# Mutating a nanobody against a DUF3263 protein

An aspartate on a helix of the target, a DUF3263 domain-containing protein from Actinomycetes, meets both charged and hydrophobic side chains of the starting nanobody.

Target sequence: MTPIDSLEAQNSAGVLSERDRNILDFECAWWQQPGGKEEAIRQTFGLSPARYFQLLNELIDRRVALEYDPLLVKRLLRLREERRQARQRRMSTAAPAEESPNA

Starting nanobody: QVQLVESGGGLVQPGGSLRLSCAASGIDFKFSVLGWYRQAPGKQRELVARSVTESHTTYADSVKGRFTISRDNDKSTVYLQMNSLKPEDTAVYYCNIRDLGGGGGGITDSWGQGTQVTVSS

Backbone model:
């Protein structure tokens, strides 16, 4: 263990935990399990889907996640931006749309 | 009970090749994330290569283009083909297998005992 690990644990922004690695790997592999993604999330992590997606959304902004799996993280960031733009179009027509916890 | 047996390490000259194998038992290998890590003396263990699915693999920048991870699901074996070996590749190499819990038992994370690779003239 090094002093750098201790400082980044306090900040949490610079350390890719085992759970974070498993979340990124799950994003590549979940479709191999029977059932839908939300059921697979509950079985694998013991998390609600809402909590899982909150963690994923925070994780893909971190540099250590990009370094771990650049193609995955770039794809997830692109999908998030597309959802944001689609939500903006719906809100400009005064029609609410719910795809994430920020509705 | 998960058991992992690594083989294929040894002494090789710079520019040479080795193929590491890791045979697994007691795990659902087909849906597991497979990895090779290495640790040189006085260094932290680092990821070398991983196979999340048969079509999704990643490599450390230092080995990209020289090393290839592959899997044989029927034999429950993961391989690391190491070509154009350099002295800085000298390390103990460990296989790692993670089952992401598709059967409802949570995530498991298993490590082999390690195999020494030494690149030296």
């Amino acid at each position: 263990m090094t002093p750098i690990d201790s400082l980044e644990a306090q900040n949490s922004a610079g350390v890719l935990s085992e759970r974070d690695r498993n979340i990124l790997d799950f994003e590549c592999a979940w479709w191999q399990q029977p059932g839908g993604k939300e059921e697979a999330i509950r079985q694998t992590f013991g998390l609600s889907p809402a909590r899982y997606f909150q963690l994923l959304n925070e994780l893909i902004d971190r540099r250590v996640a990009l370094e771990y799996d650049p193609l995955l993280v770039k794809r997830l960031l692109r999908l998030r931006e597309e959802r944001r733009q689609a939500r903006q179009r719906r809100m400009s027509t005064a029609a609410p749309a719910e795809e994430s916890p920020n509705a | 009970q998960v058991q992992l047996v690594e083989s294929g390490g040894g002494l090789v000259q710079p520019g040479g090749s080795l193929r590491l194998s890791c045979a697994a038992s007691g795990i659902d290998f087909k849906f597991s994330v497979l990895g090779w890590y290495r640790q040189a003396p006085g260094k932290q263990r680092e990821l070398v290569a991983r196979s999340v699915t048969e079509s999704h693999t990643t490599y450390a920048d230092s080995v990209k283009g020289r090393f290839t991870i592959s899997r044989d699901n029927d034999k429950s074996t993961v391989y690391l083909q190491m070509n154009s070996l350099k002295p800085e590749d000298t390390a103990v190499y460990y296989c790692n297998i993670r089952d992401l819990g598709g059967g409802g038992g949570g995530i498991t994370d298993s490590w082999g005992q390690g195999t020494q690779v030494t690149v030296s003239s």

All structures and binding outcomes here are computed rather than measured. Each design mutates the parent, the best nanobody so far. Residues belong to the nanobody unless marked as the target's.

## Design 1

Problem: What does R98N do in CDR3?

Solution: Predicted affinity falls sharply. R98 forms a salt bridge with target D25 and hydrogen bonds to target N22 and Y68, despite lying near the like-charged target R21. The mutant has no reliable pose, suggesting that those bonds outweigh the repulsion in this parent.

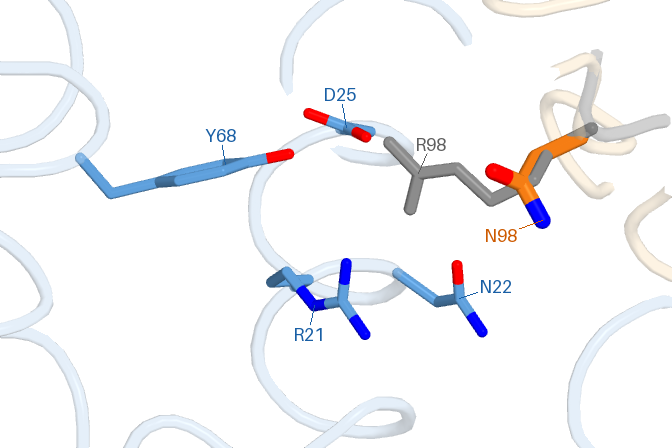
R98N on the parent's pose, with the old side chain gray, the new one orange and target R21, N22, D25 and Y68 blue. These views use one predicted model apiece and draw its polar contacts as dashes; the discussion ignores those that don't recur across predictions.

## Design 2

Problem: How does F31R/T53L/R98F fare?

Solution: It is a much poorer predicted binder, with no dependable pose. In the parent, F31 in CDR1 rests on target Q32, and T53 in CDR2 on target A29. Phenylalanine cannot reproduce R98's polar bonds, although this design cannot separate the mutations' effects.

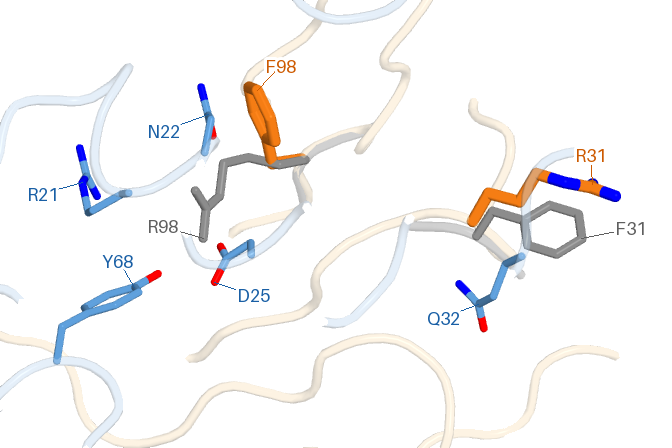
R98F and F31R overlaid near target R21, D25 and Q32.

## Design 3

Problem: What follows from G104W in CDR3?

Solution: It is predicted to destabilize the complex greatly. G104 only grazes target Q43, and the mutant cannot be placed reliably. Tryptophan may be too bulky, or the loop may need glycine's flexibility.

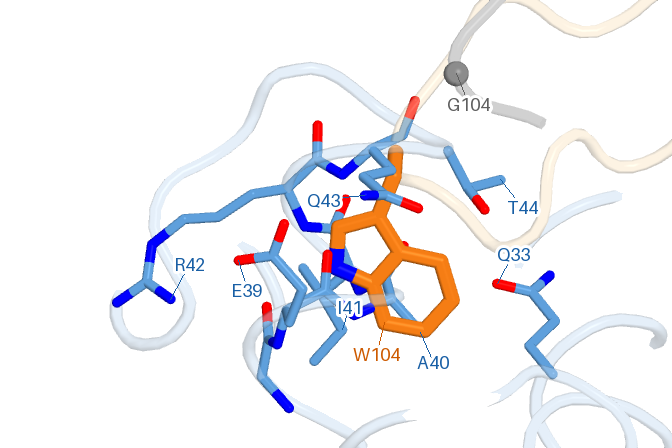
G104W overlaid near target Q33, A40 and Q43.

## Design 4

Problem: How does G104D compare with the parent?

Solution: It underperforms badly in silico, leaving the binding mode uncertain. The faint contact with target Q43 hardly explains this. Since two very different replacements fare alike, glycine's backbone freedom may be what matters.

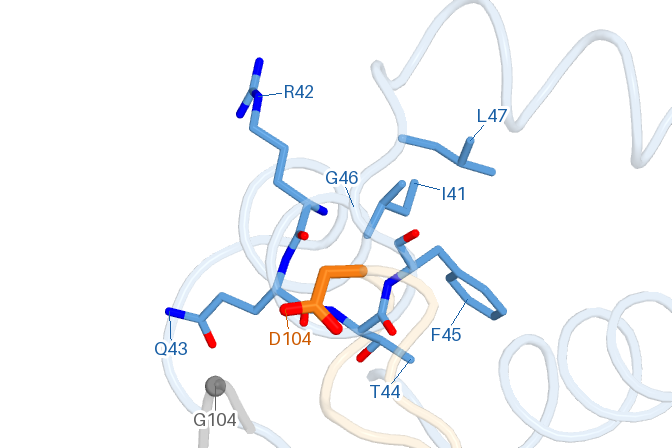
G104D overlaid near target R42, Q43 and T44.

## Design 5

Problem: What is the effect of V33L/L100F/I107F?

Solution: Predicted affinity falls steeply, and no trustworthy pose emerges. V33 in CDR1 touches target D25. In CDR3, L100 lies against target N22, D25 and F26, and I107 against target N22, T44 and F45. Enlarging all three may overcrowd this patch.

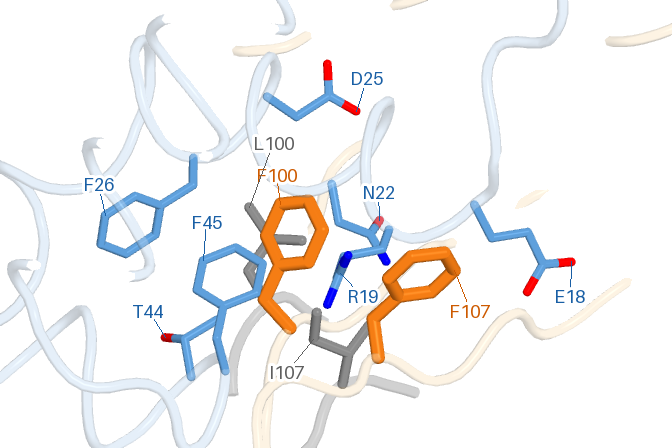
L100F and I107F overlaid near target N22, F26 and F45.

## Design 6

Problem: What does R50L do in CDR2?

Solution: It is predicted to destabilize the complex severely. R50 forms salt bridges with target D25 and D69 and a hydrogen bond to target Y68. Leucine can supply none of these, which probably explains the lack of a settled pose.

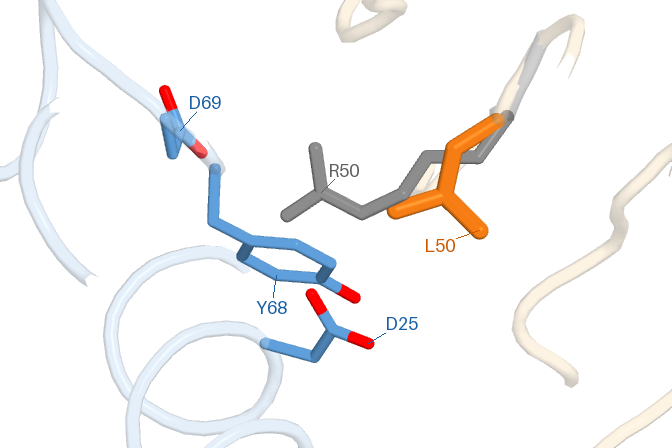
R50L overlaid near target D25, Y68 and D69.

## Design 7

Problem: Where does V33Y/T53A/G102Y rank?

Solution: It is a far poorer predicted binder, of uncertain placement. Y33 may crowd target D25, while A53 offers target A29 less surface. G102 in CDR3 has no lasting contact, but tyrosine could reshape its loop. Any of these might contribute.

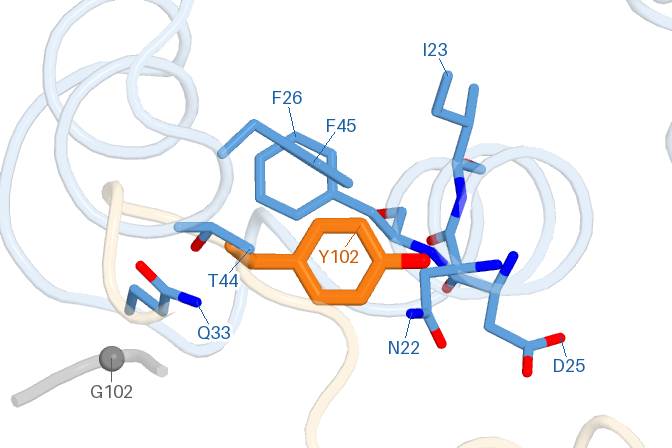
G102Y overlaid near target F26, Q33 and T44.

## Design 8

Problem: What happens with V52Y in CDR2?

Solution: Predicted affinity falls a long way. The compact valine fits against target D25 and C28. The mutant yields no credible pose, perhaps because an aromatic ring needs more room.

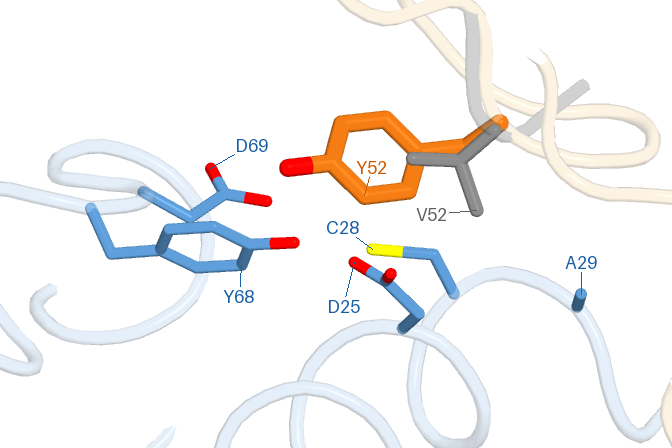
V52Y overlaid near target D25, C28 and A29.

## Design 9

Problem: What does T53L do alone?

Solution: Predicted affinity is about unchanged, and the parent stays. Leucine leans on target W31 and Q32, where threonine touches target A29. One packing contact seems to be traded for another of similar worth.

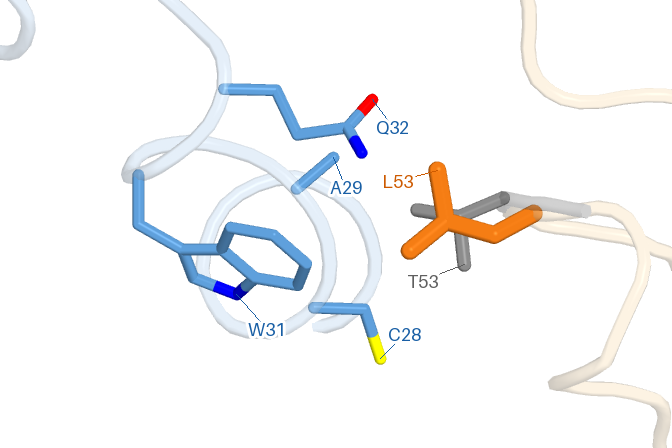
T53L beside target A29, W31 and Q32.

## Design 10

Problem: How does V33A/L100M/G102S fare?

Solution: It underperforms heavily in silico and lacks a convincing pose. Alanine offers target D25 less contact, methionine may fit target N22 and F26 less snugly than leucine, and serine restricts the loop. Their separate shares are unknown.

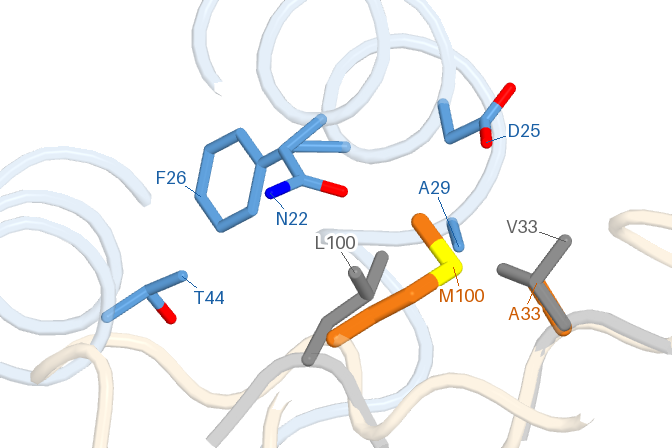
L100M and V33A overlaid near target N22, D25 and F26.

## Design 11

Problem: What results from V33R?

Solution: The mutant is a much poorer predicted binder. Arginine could in principle pair with target D25, which valine touches, but no reliable pose supports this. With R50 and R98 already there, another long cation may be crowded or repelled.

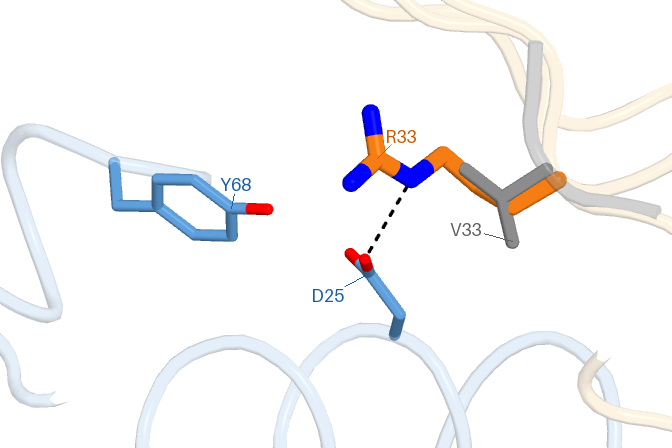
V33R beside target D25 and Y68.

## Design 12

Problem: What does V33Y/V52N/R98N do?

Solution: It is predicted to destabilize the complex strongly. All three original residues contact target D25, and their replacements cannot be located with confidence. Disturbed packing together with a lost salt bridge is a plausible cause.

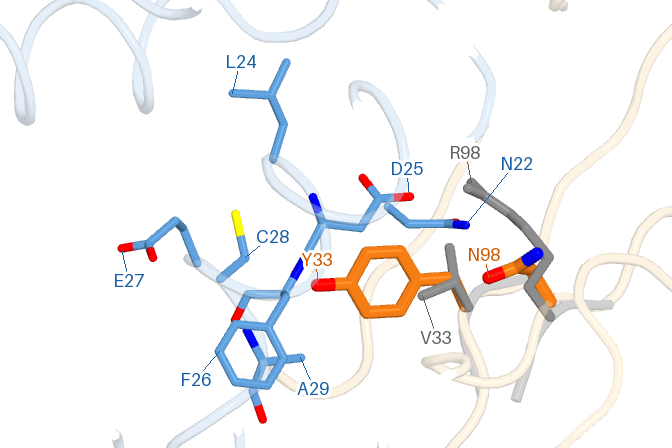
R98N and V33Y overlaid near target N22, D25 and C28.

## Design 13

Problem: How does V52L compare with the parent?

Solution: It underperforms by a wide margin in silico, with its pose unresolved. As with tyrosine, the space beside target D25 and C28 appears to suit a short, branched valine better than a larger side chain.

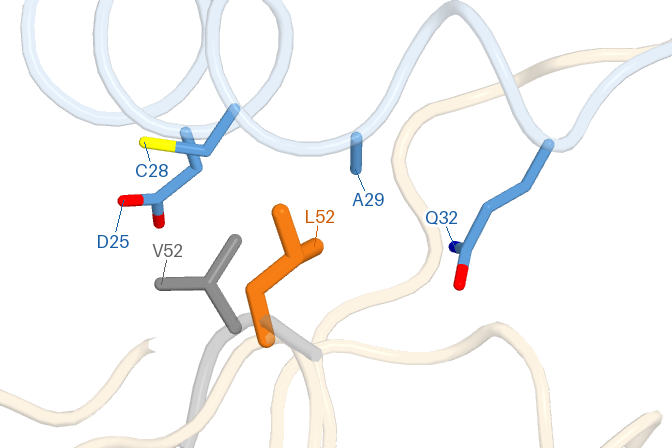
V52L overlaid near target D25, C28 and Q32.

## Design 14

Problem: What follows from R50V?

Solution: Predicted affinity falls drastically, and no clear binding mode remains. Valine, like leucine, cannot pair with target D25 and D69, which supports a need for arginine's charge and reach.

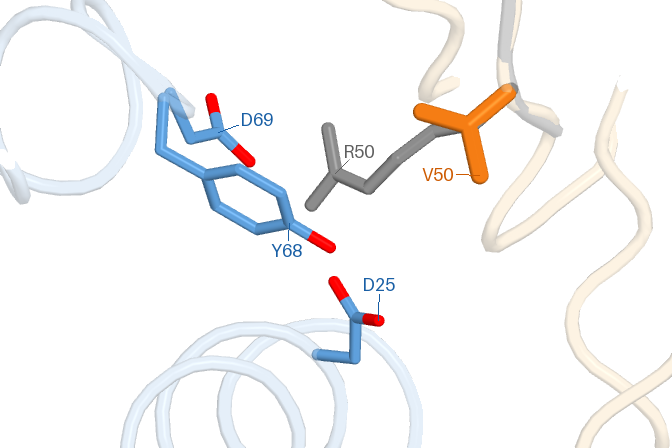
R50V overlaid near target D25, Y68 and D69.

## Design 15

Problem: What is the effect of I107M?

Solution: It gives a far poorer predicted binder without a dependable pose. Methionine keeps the hydrophobic character, so isoleucine's stiffer, branched shape may be what suits target N22, T44 and F45.

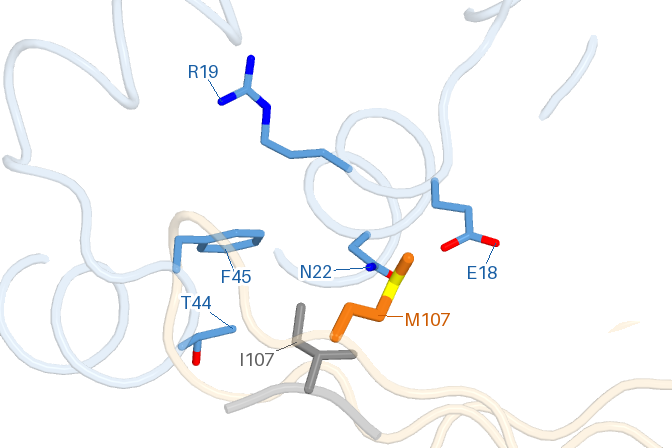
I107M overlaid near target N22, T44 and F45.

## Design 16

Problem: What does F31R do alone?

Solution: It outperforms the parent in silico and is carried forward. Phenylalanine's packing against target Q32 dwindles to a glancing touch, while R98 gains a hydrogen bond to the backbone of target R21. The local contacts do not explain the gain, which may be indirect. Since neither F31R nor T53L hurts alone, R98F becomes the likeliest cause of the loss in design 2.

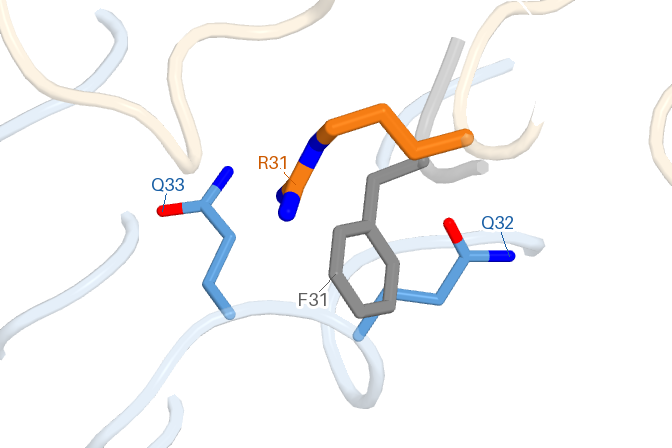
F31R beside target Q32 and Q33.

## Design 17

Problem: How does R98N/G105Y/G106V fare in CDR3?

Solution: It is predicted to stabilize the complex, and all three mutations join F31R in the parent. N98 hydrogen bonds to target N22 and D25. It gives up arginine's salt bridge and its bonds to target R21 and Y68, but also removes the positive charge beside target R21.

Where G105 has no lasting contact, Y105 lies against target Q33, P34, A40 and Q43 and hydrogen bonds to the backbone of target P34. Position 106 has no stable contact before or after. Elsewhere, H56 shifts its packing from target C28 to target D69 and L71, and T58 exchanges contact with target D69 for a hydrogen bond to the backbone of target Y68.

R98N alone is very costly in design 1, so its context seems decisive. Tyrosine's broad ring and hydrogen bonding may compensate, but no design isolates its contribution.

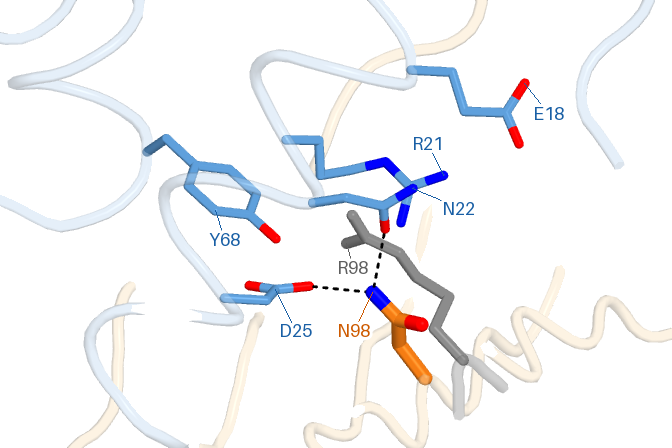
R98N beside target R21, N22, D25 and Y68.

## Design 18

Problem: What happens with L100I?

Solution: Predicted affinity rises, and the mutation is kept. Both the parent's leucine and the new isoleucine contact target N22, D25 and F26, with a backbone hydrogen bond to target Q33. These unchanged partners do not explain the gain, though branching nearer the backbone might steady the loop.

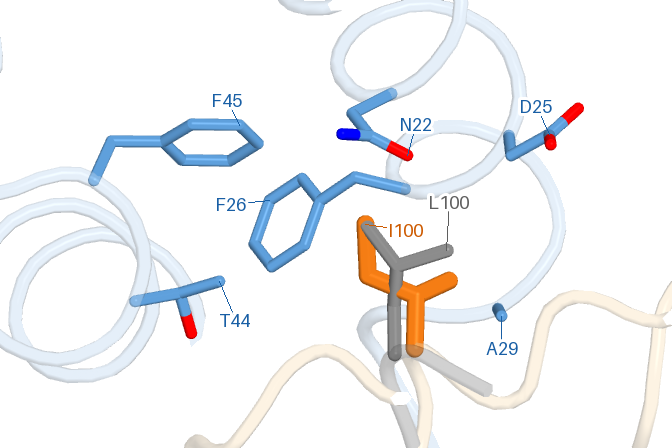
L100I beside target N22, D25 and F26.

## What the target wants

Design 18, carrying F31R/R98N/L100I/G105Y/G106V, is the best overall. It is a far better predicted binder than the start, with a confidently modelled interface.

Final nanobody: QVQLVESGGGLVQPGGSLRLSCAASGIDFKRSVLGWYRQAPGKQRELVARSVTESHTTYADSVKGRFTISRDNDKSTVYLQMNSLKPEDTAVYYCNINDIGGGGYVITDSWGQGTQVTVSS

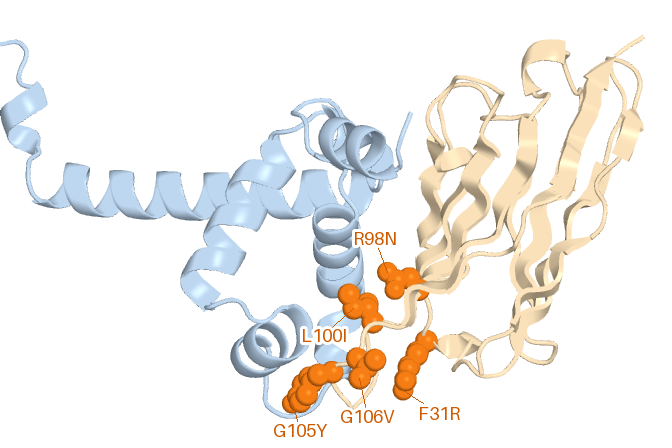
The final complex, with the target pale blue, the nanobody pale orange and the mutated side chains as orange spheres.

The predictions favor arginine at position 50, bridging target D25 and D69, with compact, branched hydrophobic residues along the helix that bears target D25: V33, V52, I100 and I107. L47, H56 and T58 cover the target's stretch from Y68 to L71, and D109 pairs with target R21.

Position 98 appears to need hydrogen bonding to target N22 and D25, from arginine in the starting loop or from asparagine alongside R31, Y105 and V106. In that combination, Y105 extends the interface toward target P34 and A40. Arginine is also preferred to phenylalanine at 31, despite making little contact.

The predictions disfavor aliphatic replacements for R50, larger residues at 52, arginine at 33, methionine at 107, and tryptophan or aspartate in place of G104.